The binder covers a largely helical surface of a Lachnospiraceae CXXX repeat peptide modification system protein, where leucines and other nonpolar side chains lie among charged and polar ones. The binder is an antibody Fv, with heavy (HC) and light (LC) chains.

Target sequence: MKQINLKSISVEESKEVEKIYEDLNTSKVLFKLLATSDKEYIRNELLYCDIKKDYEIAQKKYSNWWSDIVERYGLDKSKQQEYVVDFNSHVIFKFQE

Starting design: VH: QVQLVQSGAEVKKPGSSVKVSCKASGYSFTKSLLHWVRQAPGQGLEWMGWIYARGSITQYNEKFKGRVTITADKSTSTAYMELSSLRSEDTAVYYCARLQIGFDYWGQGTTVTVSS VL: DIQMTQSPSSLSASVGDRVTITCKASQNVGDWLAWYQQKPGKAPKSLISSASPYHSGVPSRFSGSGSGTDFTLTISSLQPEDFATYFCQQYYGFPVTFGQGTKVEIK

Structure prediction before any mutation:
């Protein structure tokens, strides 16, 4: 797939969202692995609720980060869901359609 | 910075047990899964199980038939894998790993040699 | 158990070559697949998941594609440091399973 580079961001901005994204993936993996465990009591415990809260917090931070970045750099908010951060180059890009 | 530091190499006799430690730092030990994976010489990777330390919740690969026990000490951020009734085919490098969709971190590995 | 079958088991290639490694799951695993690189005597290193191709410290010449049962790791221009064994791994179901590996060797 070809990438279309849109904006360079600061190292600080890139590291901030990388951490938020890591937290999202942590909760996503936990949900998946715990939900598909053969130990049904795991799915019904208060622990599962705590993991869901962590996921929701990370989702909110991620949404807020993108809202801030789209405004800061004058990007098209209606296409926000198409934007991706390259954590190596610190660039916002999208895939060519 | 995420680090997973494992205990040193071990030589064991058949029928004995081994307990490998894995000390975690640089992330919230209780908020992610820690996996144990082994690799016999010249072979692929074999998943042994995971622990979610927050609730001391474990899942094991049934191929080990209850010979594996994974535990954690939250106060020291350390996980342990104990493999009992050792056989020569248990000779392998044992890894702990935090596996999180692109944010994976592996311990350095612990060589366990089972020989008479 | 969900079996992960890699192709080829080994390949020989030259620096600059485009290398493609495939991984087939015995059942639909959605996007719950990851790729690892391993050099002799070292722990595996995370490369790509089909959900997140953009890890810190992973060169852009590595790309992953596919979903469901058929997945591909591509190295667009092979470099000297890329000669290693590559594994796919599914974490859709239990037990977690790995492909048998694909050894990429210098031609």
């Amino acid at each position: 797939m070809k990438q279309i580079n849109l904006k360079s961001i600061s190292v600080e901005e890139s590291k901030e969202v990388e951490k938020i994204y890591e937290d999202l993936n942590t909760s996503k993996v936990l949900f998946k692995l715990l939900a598909t465990s053969d130990k049904e009591y795991i799915r019904n415990e208060l622990l599962y609720c705590d993991i869901k809260k962590d996921y929701e917090i990370a989702q909110k931070k991620y949404s807020n980060w993108w809202s801030d970045i789209v405004e800061r750099y004058g990007l098209d908010k209606s296409k926000q869901q198409e934007y991706v951060v390259d954590f190596n180059s610190h660039v916002i890009f999208k895939f060519q359609e | 910075q995420v680090q997973l530091v494992q205990s040193g190499a071990e030589v064991k006799k058949p029928g004995s047990s081994v307990k490998v430690s894995c000390k975690a730092s640089g992330y919230s030990f209780t908020k992610s899964l820690l996996h144990w994976v082994r690799q016999a010489p010249g072979q692929g990777l074999e998943w042994m199980g995971w622990i979610y330390a927050r609730g001391s919740i474990t899942q094991y690969n049934e191929k080990f038939k209850g010979r594996v026990t994974i535990t954690a000490d939250k106060s020291t951020s350390t996980a342990y894998m104990e493999l009992s009734s050792l056989r020569s085919e248990d000779t392998a490098v044992y890894y702990c790993a935090r596996l999180q969709i692109g944010f994976d971190y592996w311990g350095q590995g612990t060589t366990v040699t089972v020989s008479s | 158990d969900i079996q992960m079958t890699q192709s080829p088991s080994s390949l020989s290639a030259s620096v600059g070559d485009r290398v493609t490694i495939t991984c087939k799951a015995s059942q639909n695993v959605g996007d719950w697949l990851a790729w690892y690189q391993q050099k002799p005597g070292k722990a595996p290193k995370s490369l790509i998941s089909s959900a997140s191709p953009y890890h810190s410290g992973v060169p852009s010449r590595f790309s992953g594609s596919g979903s469901g049962t058929d997945f591909t790791l591509t190295i667009s221009s092979l470099q000297p440091e890329d000669f290693a064994t590559y594994f796919c791994q599914q974490y859709y179901g239990f037990p977690v399973t790995f492909g048998q590996g694909t050894k990429v060797e210098i031609k």

All structures and binding outcomes here are computed predictions, untested by experiment. Numbering is sequential along each chain, and residues without an HC or LC label belong to the target. Each trial mutates the best design so far, the incumbent.

Trial 1 makes LC F94W, enlarging a CDR-L3 phenylalanine that rests against S37. Binding is expected to decrease relative to the starting design, which remains the incumbent. The tryptophan keeps S37, lies against L33 and hydrogen-bonds to its backbone, so the contacts do not explain the loss.

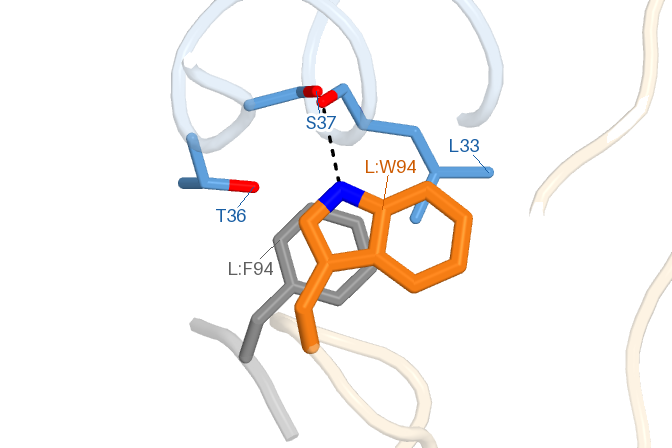
LC F94W, with the old side chain gray, the new one orange and target L33, T36 and S37 blue. The close-ups each come from a single predicted structure, whose polar contacts are dashed; the text goes by what most predictions agree on, which may be fewer bonds.

Trial 2 makes HC Q100N, shortening a CDR-H3 glutamine that touches and hydrogen-bonds to T26. The variant is predicted to grip more tightly and becomes the incumbent. Asparagine keeps the hydrogen bond, contacts E22 and bonds to its backbone. With one methylene fewer, the amide probably sits better between these partners, a helical turn apart.

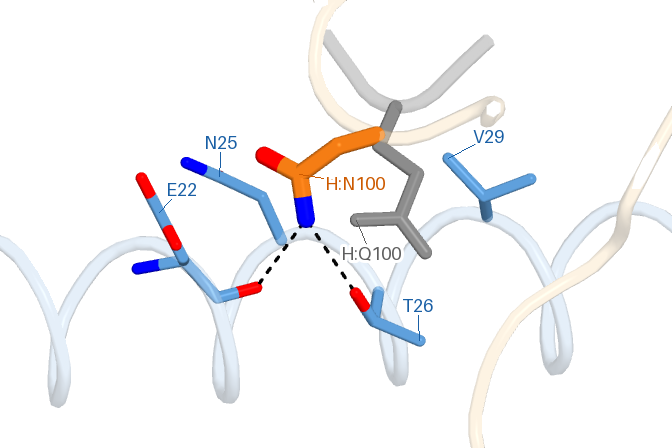
HC Q100N beside target E22, N25, T26 and V29.

Trial 3 combines HC Q59F, HC N100H, LC S52W and LC P53H. The asparagine bonds to E22 and T26, while the other three only graze the target. The predicted effect is strongly unfavorable, and the incumbent stays. The new LC rings reach Y21, V84 and F95, but HC H100 keeps T26 and loses E22, one plausible cause.

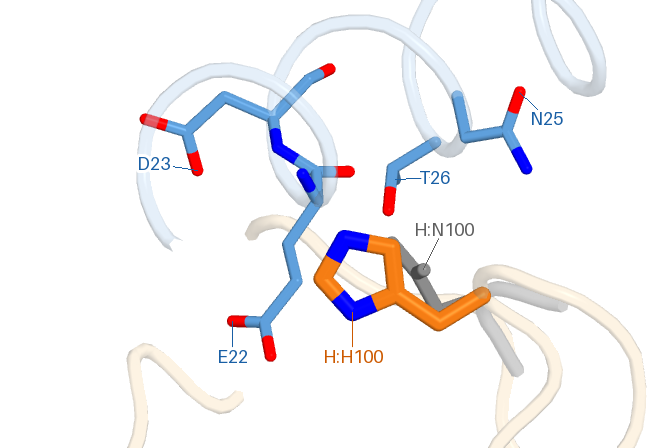
HC N100H beside target E22, D23, N25 and T26.

Trial 4 makes HC S32A, HC L99I, LC Y54H and LC F94Y. The old residues respectively skim T26, touch V29, cover Y21, V84, V85 and F87, and meet L33. Binding is expected to fall below the incumbent's, so the set is dropped. The binder shifts, and although LC Y94 gains contacts, LC H54 keeps only V84 and HC I99 scarcely reaches V29. Thinner nonpolar packing may contribute.

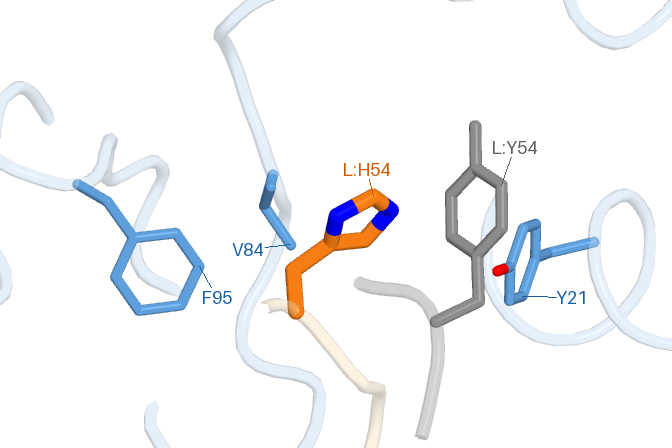
LC Y54H near target Y21, V84 and F95, with the old binder laid onto the new pose.

Trial 5 brings together HC Y52D, HC R98Y, HC L99F and LC F94M. The old tyrosine lies against L30 and L47, the arginine forms a salt bridge with E22, and the other two touch V29 and L33. The modelled grip is far looser, and the incumbent stands. No reliable bound arrangement emerges, so new contacts are unknown. Placing a carboxylate beside leucines and removing a salt bridge could both be costly.

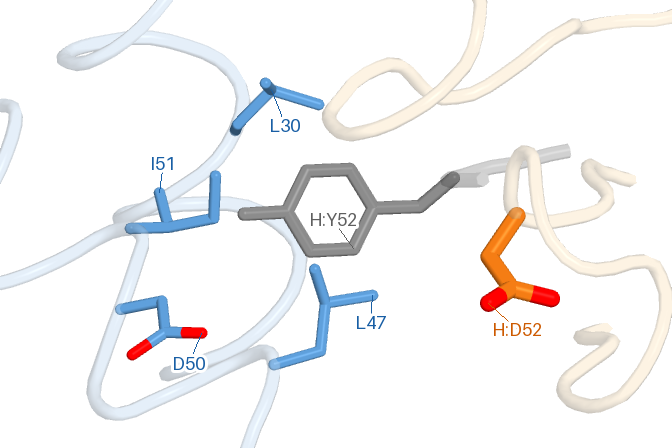
HC Y52D with target L30, L47, D50 and I51.

Trial 6 makes HC R54E, HC I57L, HC Q59D and HC L99G. The arginine pairs with D50 and D54, the isoleucine touches Y41 and L47, the glutamine makes glancing contacts, and the leucine meets V29. The computed effect is strongly unfavorable, and nothing is kept. HC D59 gains a salt bridge with K39, but HC E54 puts negative charge near D50, and glycine nearly abandons V29. Repulsion and lost packing probably outweigh the gain.

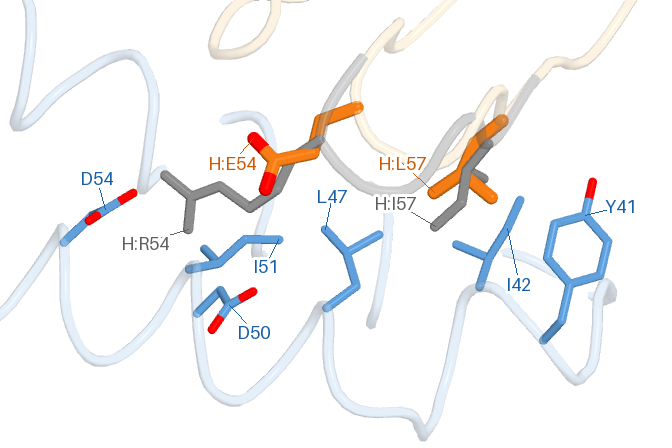
HC I57L and HC R54E among target Y41, I42, L47, D50, I51 and D54.

Trial 7 combines HC S32I, HC G55Y, HC I57L and HC I101T. The serine skims T26, the glycine has no stable contact, HC I57 touches Y41 and L47, and HC I101 touches Y21 and N25. Binding is expected to increase, making this the incumbent. In a shifted pose, HC I32 reaches E22, while HC Y55 spreads over L47, D50, I51 and D54, hydrogen-bonding to the last. The other two keep their partners. The added surface may explain the gain, though no mutation is isolated.

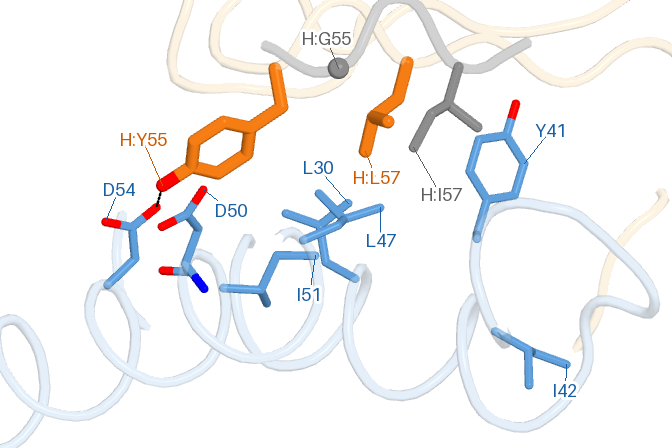
HC I57L and HC G55Y among target L30, Y41, I42, L47, D50, I51 and D54.

Trial 8 makes LC S56R, replacing a CDR-L2 serine that hydrogen-bonds to the side chain and backbone of N88. The predicted grip is about as tight as the incumbent's, so serine stays. Arginine forms a salt bridge with E18 instead, apparently an even exchange of polar interactions.

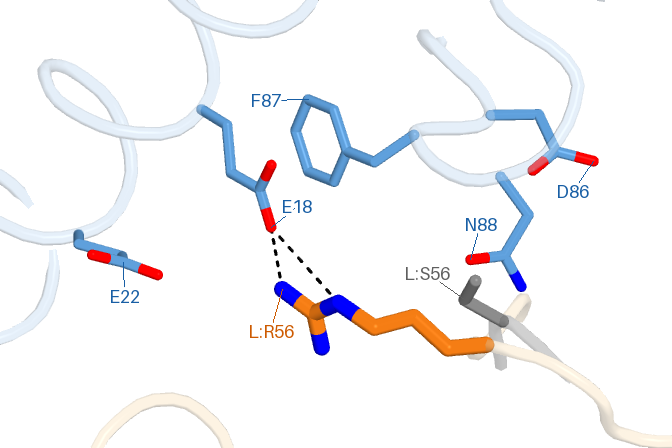
LC S56R near target E18, E22, D86, F87 and N88.

Trial 9 makes LC S52A, removing the hydroxyl from a serine that brushes Y21. The computed effect is roughly neutral, and the incumbent is unchanged. Alanine touches Y21 just as lightly, suggesting that the hydroxyl contributes little.

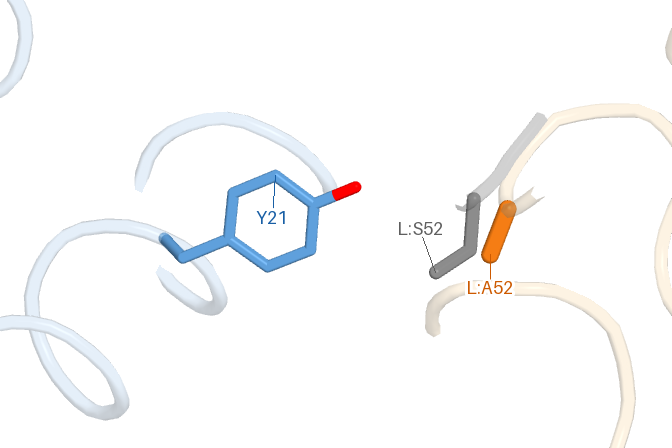
LC S52A beside target Y21.

Trial 10 makes HC Y55R, HC T58R, HC R98E and LC Y54A. The old residues respectively cover the patch around I51, bond through the backbone to Y41, pair with E22 and touch F93. Binding is expected to decrease, and the incumbent remains. HC R55 forms salt bridges with D50 and D54, but HC R58 and LC A54 have no stable partners, and HC E98 faces the like charge of E22. That reversal plausibly contributes to the decline.

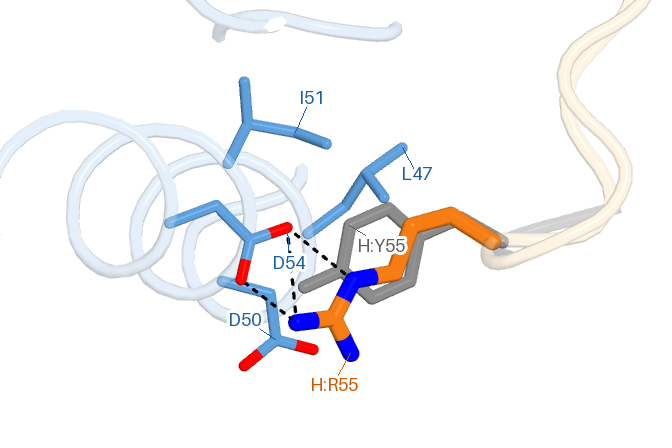
HC Y55R beside target L47, D50, I51 and D54.

Trial 11 combines HC Y55I, HC L57R, HC R98Y and HC N100Q. The first two old residues share L47, among other partners, and the last two engage E22. The variant is predicted to hold far more loosely than the incumbent and is discarded. The binder moves, leaving HC I55 with only L47, HC R57 grazing N44, HC Y98 unpartnered and HC Q100 against V29. Losing both packing and the polar bonds to E22 is the likely reason.

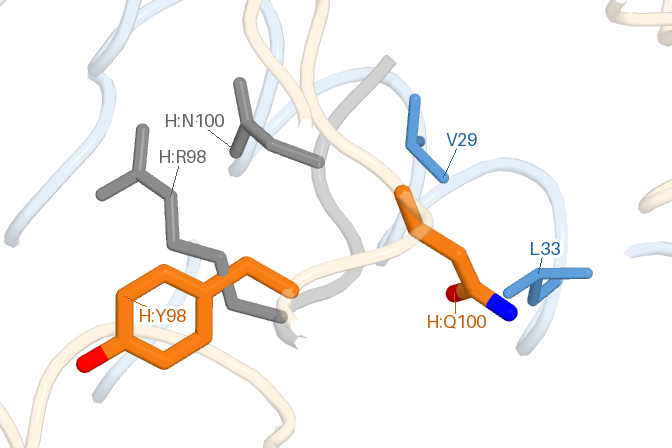
HC N100Q and HC R98Y near target V29 and L33, with the old binder laid onto the new pose.

Trial 12 makes HC R54Y, LC Y54Q, LC G93S and LC V96S. The arginine pairs with D54, the tyrosine touches F93, and the other two lack stable contacts. The predicted effect is favorable, and all four enter the incumbent. None of the new residues steadily touches the target. Elsewhere, HC K31 switches from D23 to D54, HC Y52 trades T26 for L46, and HC W50 gains I42. The benefit may therefore be indirect, and it cannot be assigned to one mutation.

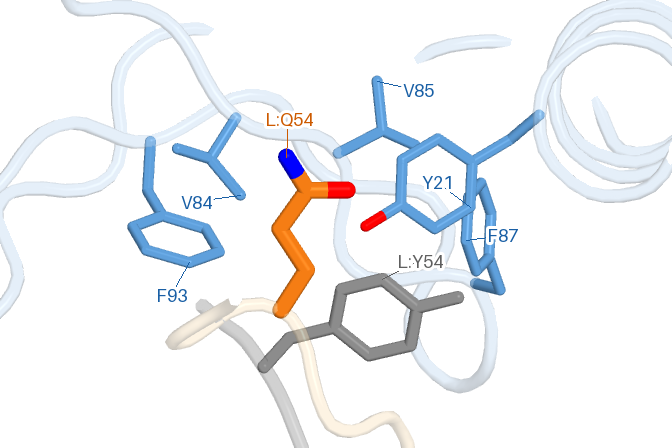
LC Y54Q with target Y21, V84, V85, F87 and F93.

Trial 13 makes HC Y27W, HC I32V, LC Y92F and LC F94Y. HC Y27 grazes E22, HC I32 rests against it, LC Y92 bonds through its backbone to K32 and T36, and LC F94 touches L33. Binding is expected to drop sharply, so the incumbent stays. As the pose shifts, HC W27 and LC Y94 lack stable contacts, valine hardly reaches E22, and LC F92 touches K32 without the hydrogen bond. Several conservative changes together seem enough to disturb the fit.

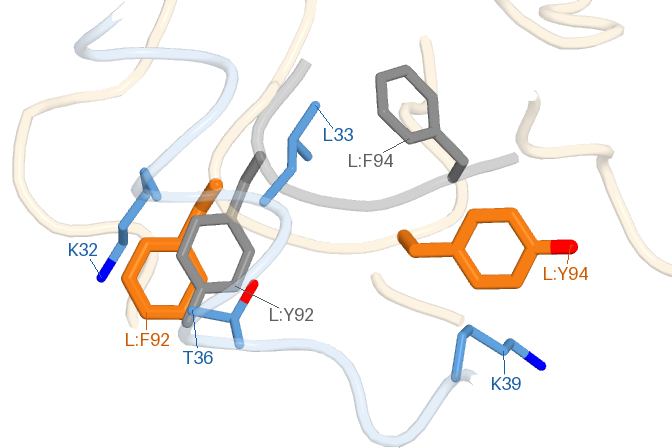
LC Y92F and LC F94Y near target K32, L33, T36 and K39.

Trial 14 makes HC L57S, replacing a CDR-H2 leucine nestled against Y41, I42 and E45. The modelled grip is looser than the incumbent's, and leucine is retained. Serine makes no lasting contact, probably because it is too short and polar to cover this patch.

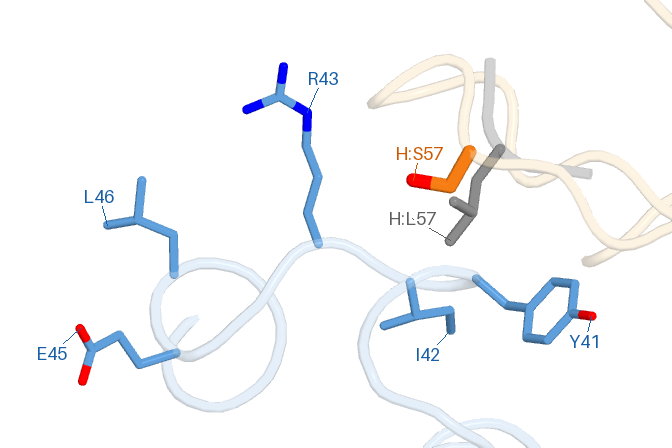
HC L57S beside target Y41, I42, R43, E45 and L46.

Trial 15 makes HC T101N at a CDR-H3 threonine that lies against N25. The computed effect is about neutral, and threonine stays. Asparagine only brushes Y21 and N25, which suggests that close packing here adds little.

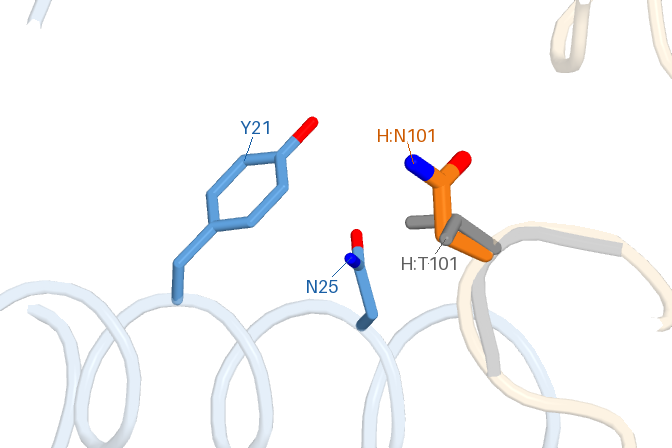
HC T101N beside target Y21 and N25.

Trial 16 makes HC W50V, shrinking a CDR-H2 tryptophan that spans L33 and I42. Binding is expected to decrease greatly, and the incumbent stands. Valine reaches only L33, the binder shifts, and contacts with L46 and the salt bridge from HC K31 to D54 disappear. The broad indole ring probably both covers nonpolar surface and helps seat its neighbors.

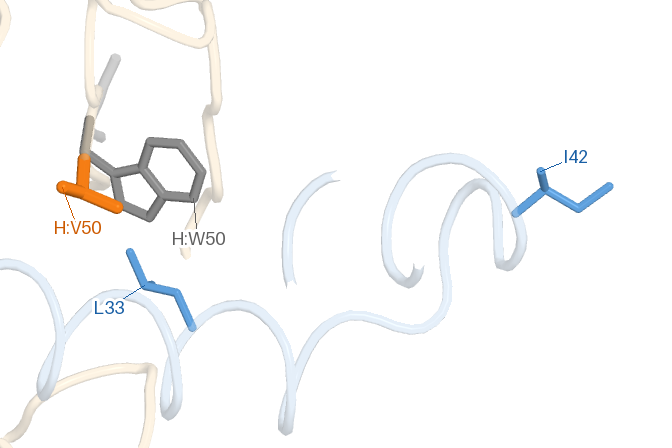
HC W50V beside target L33 and I42.

The best design is the incumbent from trial 12, predicted to bind far better than the start. It carries HC S32I, HC R54Y, HC G55Y, HC I57L, HC Q100N, HC I101T, LC Y54Q, LC G93S and LC V96S.

Final design: VH: QVQLVQSGAEVKKPGSSVKVSCKASGYSFTKILLHWVRQAPGQGLEWMGWIYAYYSLTQYNEKFKGRVTITADKSTSTAYMELSSLRSEDTAVYYCARLNTGFDYWGQGTTVTVSS VL: DIQMTQSPSSLSASVGDRVTITCKASQNVGDWLAWYQQKPGKAPKSLISSASPQHSGVPSRFSGSGSGTDFTLTISSLQPEDFATYFCQQYYSFPSTFGQGTKVEIK

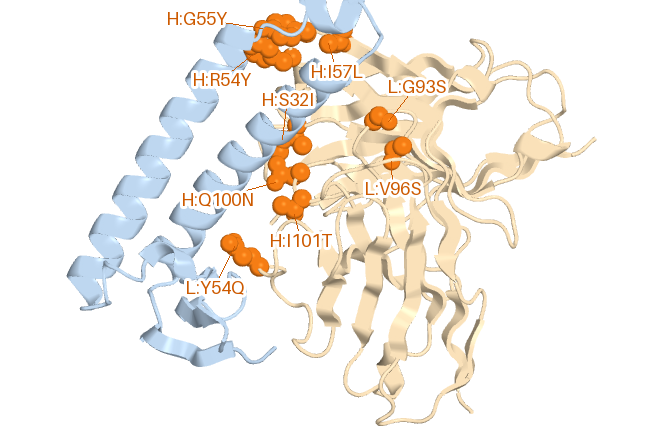
The final complex, with the target pale blue, the binder pale orange and side chains that differ from the start as orange spheres.

The predictions favor a binder that covers the nonpolar surface of L30, L33, Y41, I42 and L46 with large side chains. Single mutations support tryptophan at HC 50, leucine at HC 57 and phenylalanine over tryptophan at LC 94. Tyrosines at HC 52 and HC 55 complete this cover, and HC L99 and LC W32 meet V29, though none of these is tested alone.

Around E22 and T26, the predictions favor a short amide at HC 100 and, on the weaker evidence of combined mutations, a positive charge at HC 98. LC 52, LC 56 and HC 101 tolerate the single substitutions tried. The computed results argue against shrinking the main nonpolar side chains, placing acids opposite E22 or D50, and assuming that more contacts must mean tighter binding.